The target is an SKP1 component dimerisation domain-containing protein from Steinernema hermaphroditum.

Target sequence: MASFLQFESNEGHIFHFPTSFAVHSSLLQQMFSDHGFESPEDATKEVIPLFSLDSSTLKHLGEWIKLVNLEEPISEEQLLQNRYTVGLPQEEEDLFESLDRADLSKLIVAAYFFECGLLTENLIKYVHSRLEGLSSEQMTQWLGLEDDKKRPMTEENEEGDLKRRRA

Starting minibinder sequence: MSSREKSYEPAVILVEFQNLEEASDEEREEAKRLLREALREAESGSPDAPKSLARVRRRLREIRARLARR

The predicted pose of the binder on its target:
Amino acid sequence: MASFLQFESNEGHIFHFPTSFAVHSSLLQQMFSDHGFESPEDATKEVIPLFSLDSSTLKHLGEWIKLVNLEEPISEEQLLQNRYTVGLPQEEEDLFESLDRADLSKLIVAAYFFECGLLTENLIKYVHSRLEGLSSEQMTQWLGLEDDKKRPMTEENEEGDLKRRRA
Amino acid sequence: MSSREKSYEPAVILVEFQNLEEASDEEREEAKRLLREALREAESGSPDAPKSLARVRRRLREIRARLARR
């Protein structure tokens, strides 16, 4: 049975991630070293506040953590090698596909915040698959690089404000 | 750089681009302009495209470094 680290979102909600996640986070490794912890299990007694990450993002990160094998560390060199040779598992692709663009962007930010190379590389594989075959204009549109105010309003459903995302 | 490796550069840059919310409007617009130019060059097969993509990545790293010092 795995031990769990406790994280508090910027909304005050507590999330539990297995200590094996810390092995894959340079941020957490450095934080534990700075506090004199000999292992992630020593840190399970504390709540780690995450002032920049909201609850929906930590929920999606937790969903990702449940899909991956975190038991062994993987080097940065091996992650890069795997970028070109190891496919994105279907369960991870399905998770990323289920996120709207704003939630995907926030998950990318969380991957960078934790310095979690495994998540960052799998997000790169996902984005690469979505860009395949697109023109330069389609790529910029897919990633929200164009001003949404230039697009015509789209009528798809009248149950809410679905037409714009603030940049 | 192999053809497969080159095909990932746009995805790498676009993932890095998502982490610019705290950048100034001027920095975001500059980075967007550089990226659009680099993608057009890559699409057209320009021999300058790898350098243009590298310039985008360098600019993003500079912006990140500035934000981290705040």
């Amino acid at each position: 049975m795995a031990s769990f680290l406790q994280f508090e979102s910027n909304e005050g909600h507590i999330f539990h991630f297995p200590t094996s996640f810390a092995v894959h986070s340079s941020l957490l490794q450095q934080m534990f070293s700075d506090h004199g912890f000999e292992s992630p299990e020593d840190a399970t007694k504390e709540v780690i506040p995450l002032f920049s990450l909201d609850s929906s993002t930590l929920k999606h990160l937790g969903e990702w953590i449940k899909l991956v094998n975190l038991e062994e560390p993987i080097s940065e060199e091996q992650l890069l090698q795997n970028r070109y040779t190891v496919g994105l598992p279907q369960e991870e692709e399905d998770l990323f596909e289920s996120l709207d663009r704003a939630d995907l962007s926030k998950l990318i930010v969380a991957a960078y915040f934790f310095e979690c190379g495994l998540l960052t590389e799998n997000l790169i594989k996902y984005v690469h698959s979505r860009l395949e075959g697109l023109s330069s204009e389609q790529m910029t549109q897919w990633l929200g690089l164009e001003d949404d105010k230039k697009r015509p309003m789209t009528e798809e459903n009248e149950e809410g404000d679905l037409k714009r995302r603030r940049a | 750089m192999s053809s497969r490796e080159k095909s990932y550069e746009p995805a790498v840059i676009l993932v890095e681009f998502q982490n610019l919310e705290e950048a100034s409007d001027e920095e975001r617009e500059e980075a967007k302009r550089l990226l659009r130019e680099a993608l057009r060059e890559a699409e057209s097969g320009s021999p300058d495209a790898p350098k243009s993509l590298a310039r985008v990545r360098r600019r993003l790293r500079e912006i990140r470094a500035r934000l981290a010092r705040r």

Nothing was measured in a laboratory: all structures were computed, and each effect was judged from how a predictive model rated the interface.

Round 1 introduced L35A into the starting design, the initial template. L35, in the binder's second helix, had packed against target L145. The mutation was predicted to be severely damaging. Alanine only grazed L145, and binder S7 lost its hydrogen bond to target H128, among other changes. The short side chain probably left a hydrophobic space unfilled.

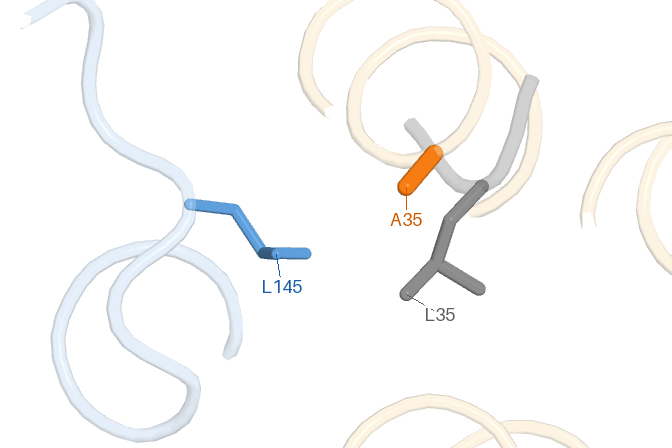
L35A beside target L145, with the old side chain in gray, the new one in orange and target residues in blue. Throughout, dashed lines are the polar contacts of just the one model drawn; the text goes by what most predictions agree on, which may be fewer bonds.

In round 2, V15A shortened a first-helix residue that lay against target I108, Y112, I124 and V127. Predicted affinity was much lower. Alanine kept Y112 and I124 but no longer reached I108 or V127, suggesting that valine's branches were needed to fill this hydrophobic patch.

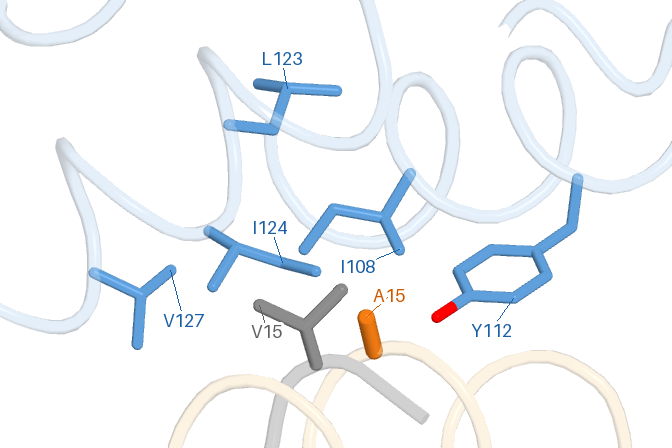
V15A with target I108, Y112, I124 and V127.

Round 3 tested S7H in the first helix, where the serine had hydrogen-bonded to target H128. The variant was expected to be a weaker binder. The histidine packed against H128, and the hydrogen bond now involved backbone. A small polar side chain may fit here better than a ring.

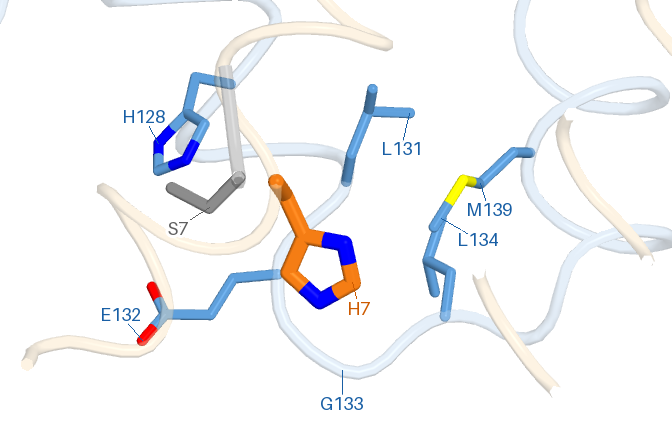
S7H with target H128, L131 and M139.

Round 4 combined V15R+Q18Y. Binder V15 had occupied the hydrophobic patch, while Q18 had hydrogen-bonded to target S105 and packed against I108. Predicted binding was far weaker. The binder moved, with R15 touching target I108 and Y112, and Y18 lying against S105 and bonding to the L143 backbone. Binder Y8 also lost hold of target R83. A charge in the hydrophobic patch was a plausible cause, although the tyrosine may have contributed.

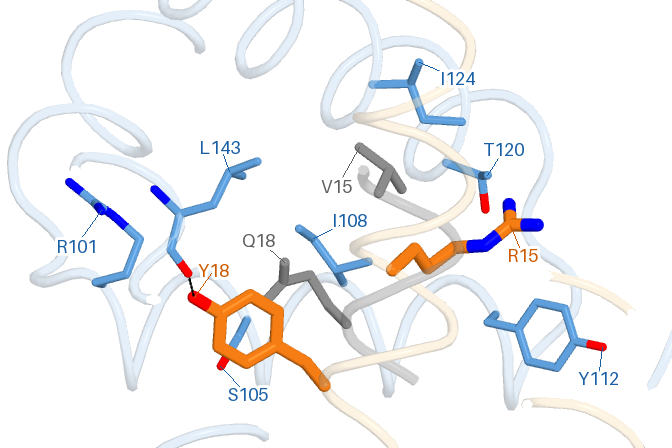
V15R+Q18Y with target S105, I108, Y112 and L143.

R4I+Y8E, in round 5, altered the start of the first helix. R4 had packed on target Y84 and hydrogen-bonded to its backbone; Y8 had bonded to the backbone of target R83 and rested against R83, Y84 and H128. The pair was predicted to diminish binding greatly. Neither replacement made a lasting contact, and the bond from binder S7 to target H128 disappeared. This end of the helix had apparently lost its anchor.

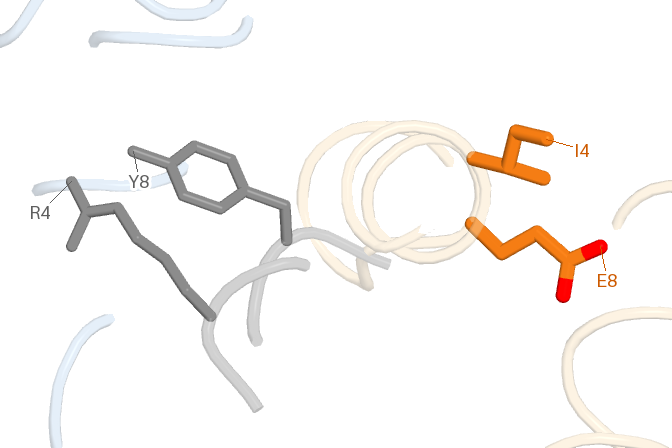
R4I+Y8E, with the old binder laid onto the new pose and no target residue near enough to draw.

Round 6 made E16I, at a first-helix position that only brushed target Y112. Predicted affinity was sharply lower. The variant could not be placed reliably on the target, and the glutamate's marginal contact did not explain so large an effect.

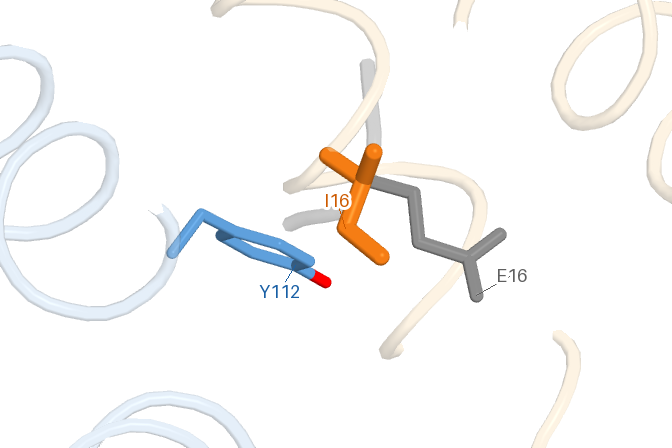
E16I near target Y112, with the variant laid onto the template's pose.

Round 7 brought E21Q to the loop after the first helix, where the glutamate had no persistent contact with the target. The mutation was predicted to be advantageous, and the variant became the template. Q21 packed against target V109. Removing the charge may have made it easier to approach this nonpolar side chain.

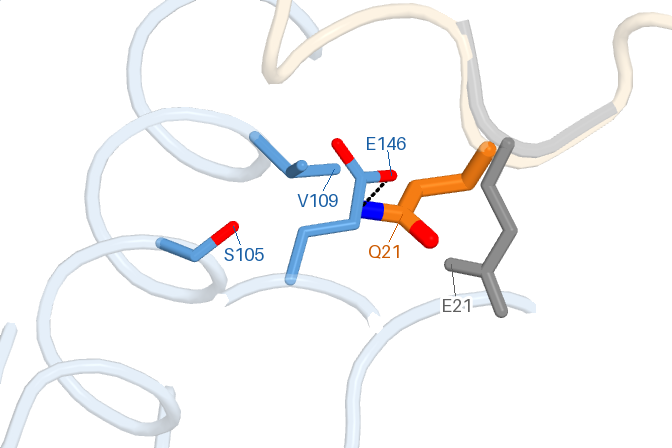
E21Q with target S105, V109 and E146.

In round 8, N19L+K32L replaced a first-helix asparagine that packed on target Y112 and a second-helix lysine that, in this template, skimmed target D147. Predicted binding was stronger, and both mutations were carried forward. L19 contacted target V109 as well as Y112, and L32 lay against L145, although binder R36 and E43 lost their packing on target T140 and S136, respectively. Each leucine plausibly covered nonpolar surface, but their contributions could not be separated.

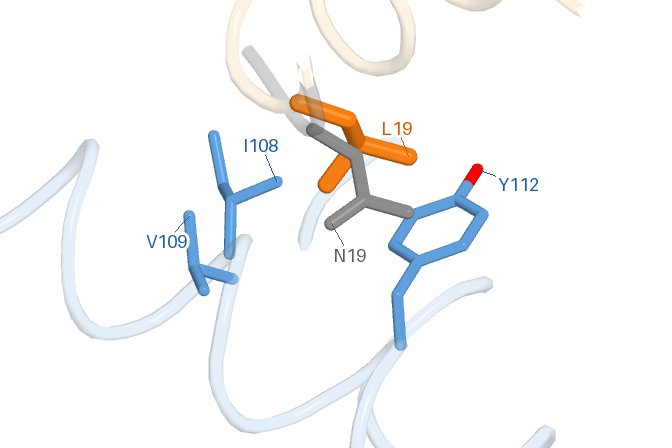
N19L with target I108, V109 and Y112.

Round 9 applied L19E+Q21S. Binder L19 had been packed against target V109 and Y112, and Q21 now only lightly touched S105 and V109. The result was expected to be a much weaker binder. The pose changed, and neither new residue held a stable contact. Glutamate was probably a poor partner for the surface that leucine had covered, though the serine may have shared the blame.

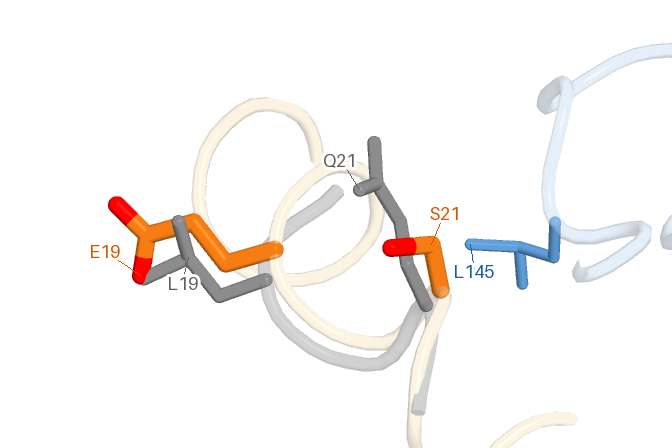
L19E+Q21S with target L145, the old binder laid onto the new pose.

Round 10 tried L35I, the binder's leucine by then resting on target T140. The mutation was predicted to be tolerated, without a gain, and was not kept. Isoleucine made no consistent contact with the target. Set beside L35A, this suggested that hydrophobic bulk mattered more than a particular contact, perhaps by supporting the binder's own helices.

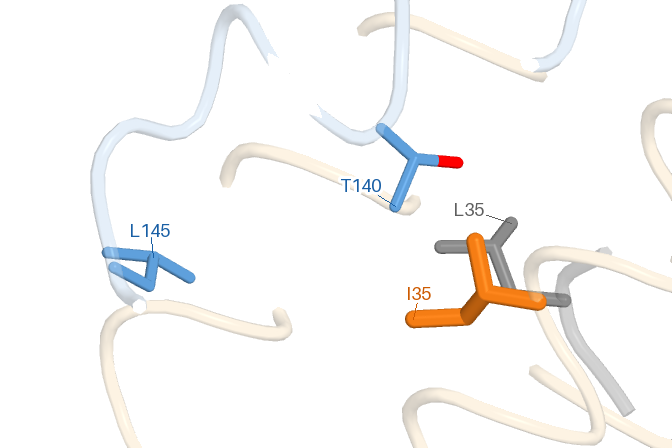
L35I with target T140 and L145.

Round 11 paired E5V+A11S in the first helix. E5 had leaned on target Y84, and A11 had sat against target V127 and H128. Predicted affinity was substantially lower. The binder was displaced: V5 found no regular partner, S11 merely grazed target L143, G144 and L145, and binder Y8 no longer packed on Y84. A hydroxyl may have been unwelcome in alanine's snug site, but neither mutation was tested alone.

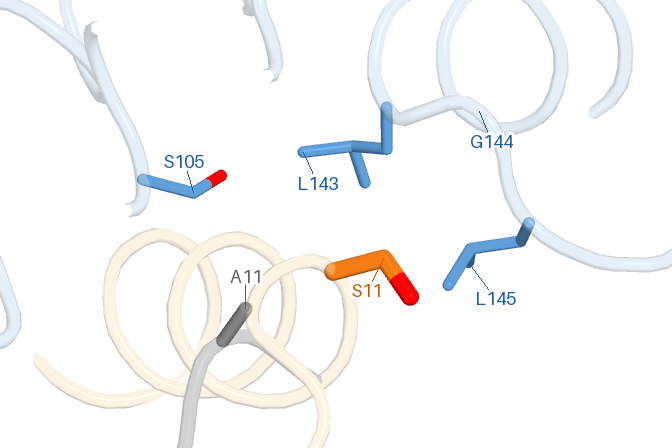
A11S with target S105, L143, G144 and L145, the old binder laid onto the new pose.

L32F+L35M, in round 12, exchanged the second-helix leucines that contacted target L145 and T140, respectively. Together they were predicted to be highly damaging. No dependable binding arrangement emerged. Both replacements were hydrophobic, so a mismatch in size or shape was one possible reason.

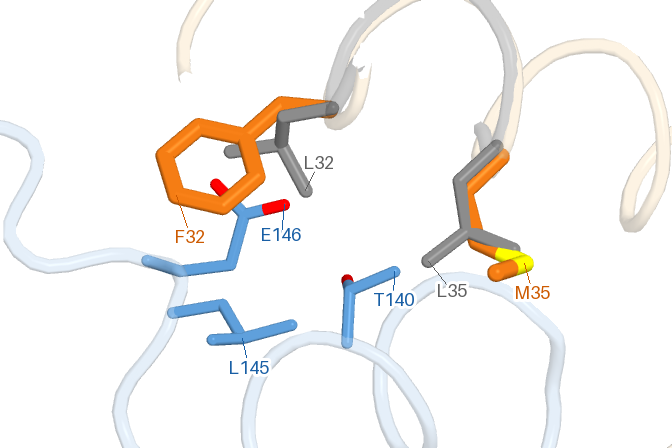
L32F+L35M with target T140, L145 and E146, the variant laid onto the template's pose.

In round 13, V15F enlarged the binder residue lying against target I108, Y112, I124 and V127. This was predicted to diminish binding markedly. The binder shifted, and the ring retained I108 and I124 but traded Y112 and V127 for T120 and L123. Taken with the alanine and arginine variants, this pointed to a site closely fitted to valine.

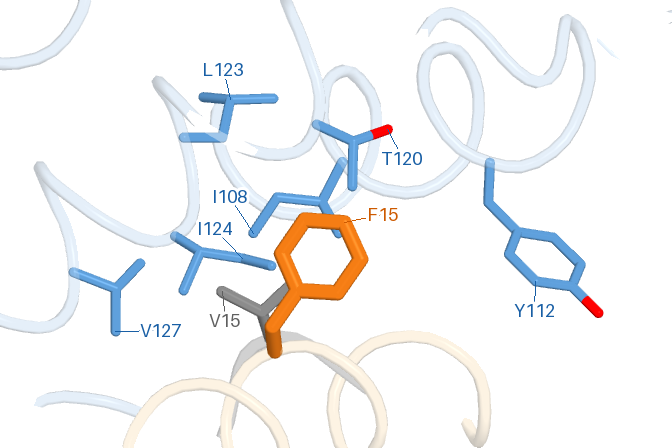
V15F with target I108, Y112, T120, L123, I124 and V127.

Round 14 made Y8Q+E16V. Binder Y8 had hydrogen-bonded to the backbone of target R83 and packed among R83, Y84, I124, K125 and H128, while E16 barely reached Y112. Predicted binding was much weaker. The modelling gave no trustworthy pose. Losing the aromatic ring could have been responsible, but so could the valine, since the similar E16I had been very unfavorable alone.

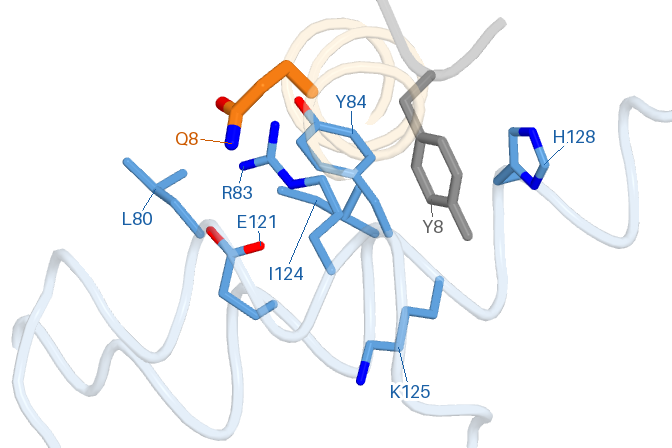
Y8Q with target R83, Y84, I124, K125 and H128, the variant laid onto the template's pose.

Round 15 trimmed the first helix with V12A+L14A. V12 had contacted target I124, and L14 had spanned target L131, M139 and L143. The variant was expected to be a far weaker binder. A12 hardly touched I124, and A14 retained only L143. Reduced hydrophobic burial was the likely reason, though the share of each position was unknown.

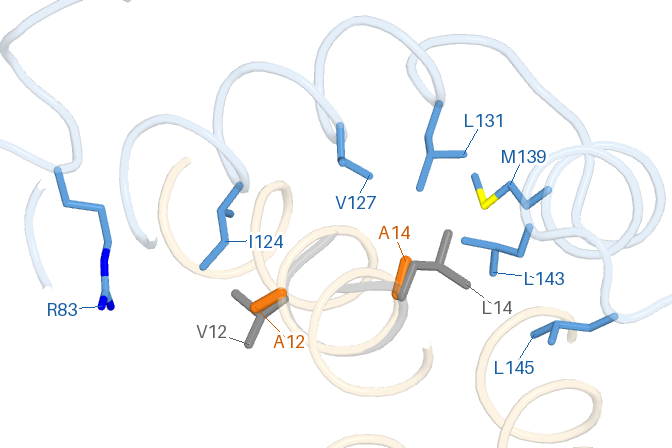
V12A+L14A with target I124, L131, M139 and L143.

Round 16 examined L19Q+R36Y. Binder L19 had covered target V109 and Y112, and R36, in the second helix, had formed a salt bridge with target E146. Predicted affinity was considerably lower. The position of the variant on the target was uncertain. Giving up the nonpolar contact, the charge pair or both could have accounted for this.

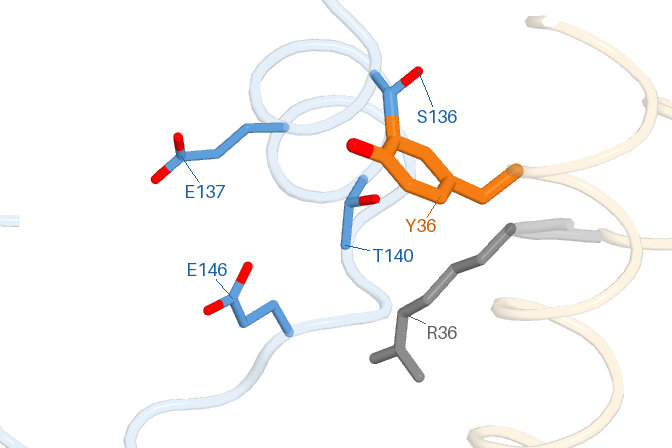
R36Y with target S136, T140 and E146, the variant laid onto the template's pose.

In round 17, R4M+P10I changed the first-helix arginine that packed on target Y84 and bonded to its backbone, along with a proline just within reach of target L131 and M139. The pair was predicted to boost binding and entered the template. M4 still packed on Y84 but lacked the hydrogen bond, I10 touched the target as lightly as proline had, and binder E5 lost contact with Y84. These contacts did not explain the gain. Removing a proline might have steadied the helix, but that effect was not isolated.

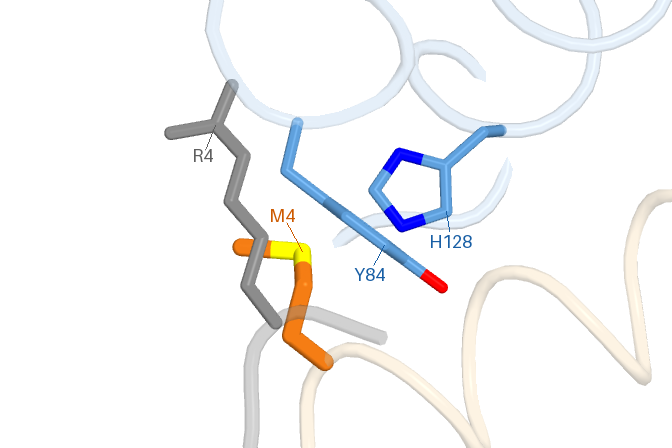
R4M with target Y84 and H128.

Round 18 tested V12M+L39F, where binder V12 packed against target I124 and second-helix L39 against target S136 and M139. Predicted binding was essentially unchanged, so the template stood. Both larger residues kept the same partners. Elsewhere, binder Y8 gained a hydrogen bond to target E121, and E5 and I10 packed on target Y84 and M139, respectively, while binder F17 lost target L145. The two sites appeared to accept extra bulk with no net benefit.

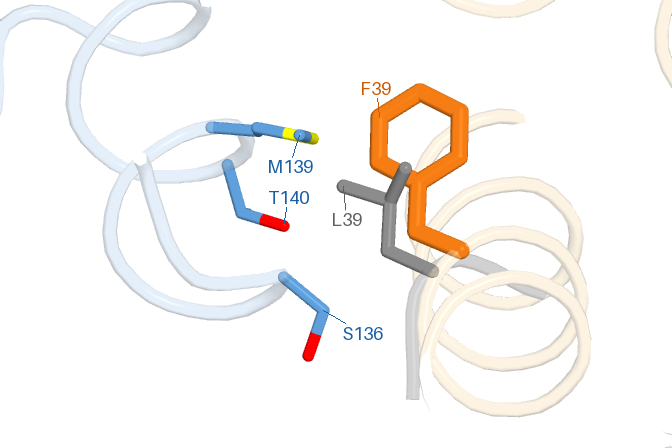
L39F with target S136, M139 and T140.

The best design overall was that of round 17, carrying R4M+P10I+N19L+E21Q+K32L. It had a confidently modelled interface and was expected to be a much stronger binder than the starting design.

Final sequence: MSSMEKSYEIAVILVEFQLLQEASDEEREEALRLLREALREAESGSPDAPKSLARVRRRLREIRARLARR

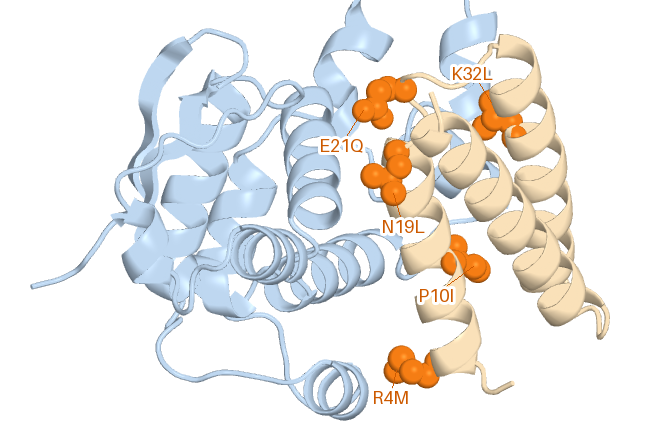
The final complex, with the target in pale blue, the binder in pale orange and side chains that differ from the start as orange spheres.

The predictions favored a binder whose first helix laid well-fitted nonpolar side chains along the target's helices. The clearest preference was for valine at binder position 15, against target I108, Y112, I124 and V127, with both smaller and larger replacements strongly disfavored. Paired mutations also supported tyrosine at 8 by target R83, Y84 and H128, alanine at 11 by V127, hydrophobic bulk at 12 and 14 over I124, L131 and L143, and leucine at 19 on V109 and Y112. Methionine at 4 and isoleucine at 10 were favored together. In the second helix, the models favored leucine at 32, accepted leucine or isoleucine at 35, and placed a hydrophobic residue at 39 against target M139.

Around this core, the preferred design had a small hydrogen-bonding serine at binder position 7 for target H128, glutamine at 18 for R101 and S105, neutral glutamine at 21, arginine at 36 for E146 and glutamate at 43 for S136, though only 7 and 21 were varied alone. The predictions argued against shrinking the hydrophobic residues, putting polar or charged groups in their place, or installing isoleucine or valine at 16, despite that position's modest contact with the target.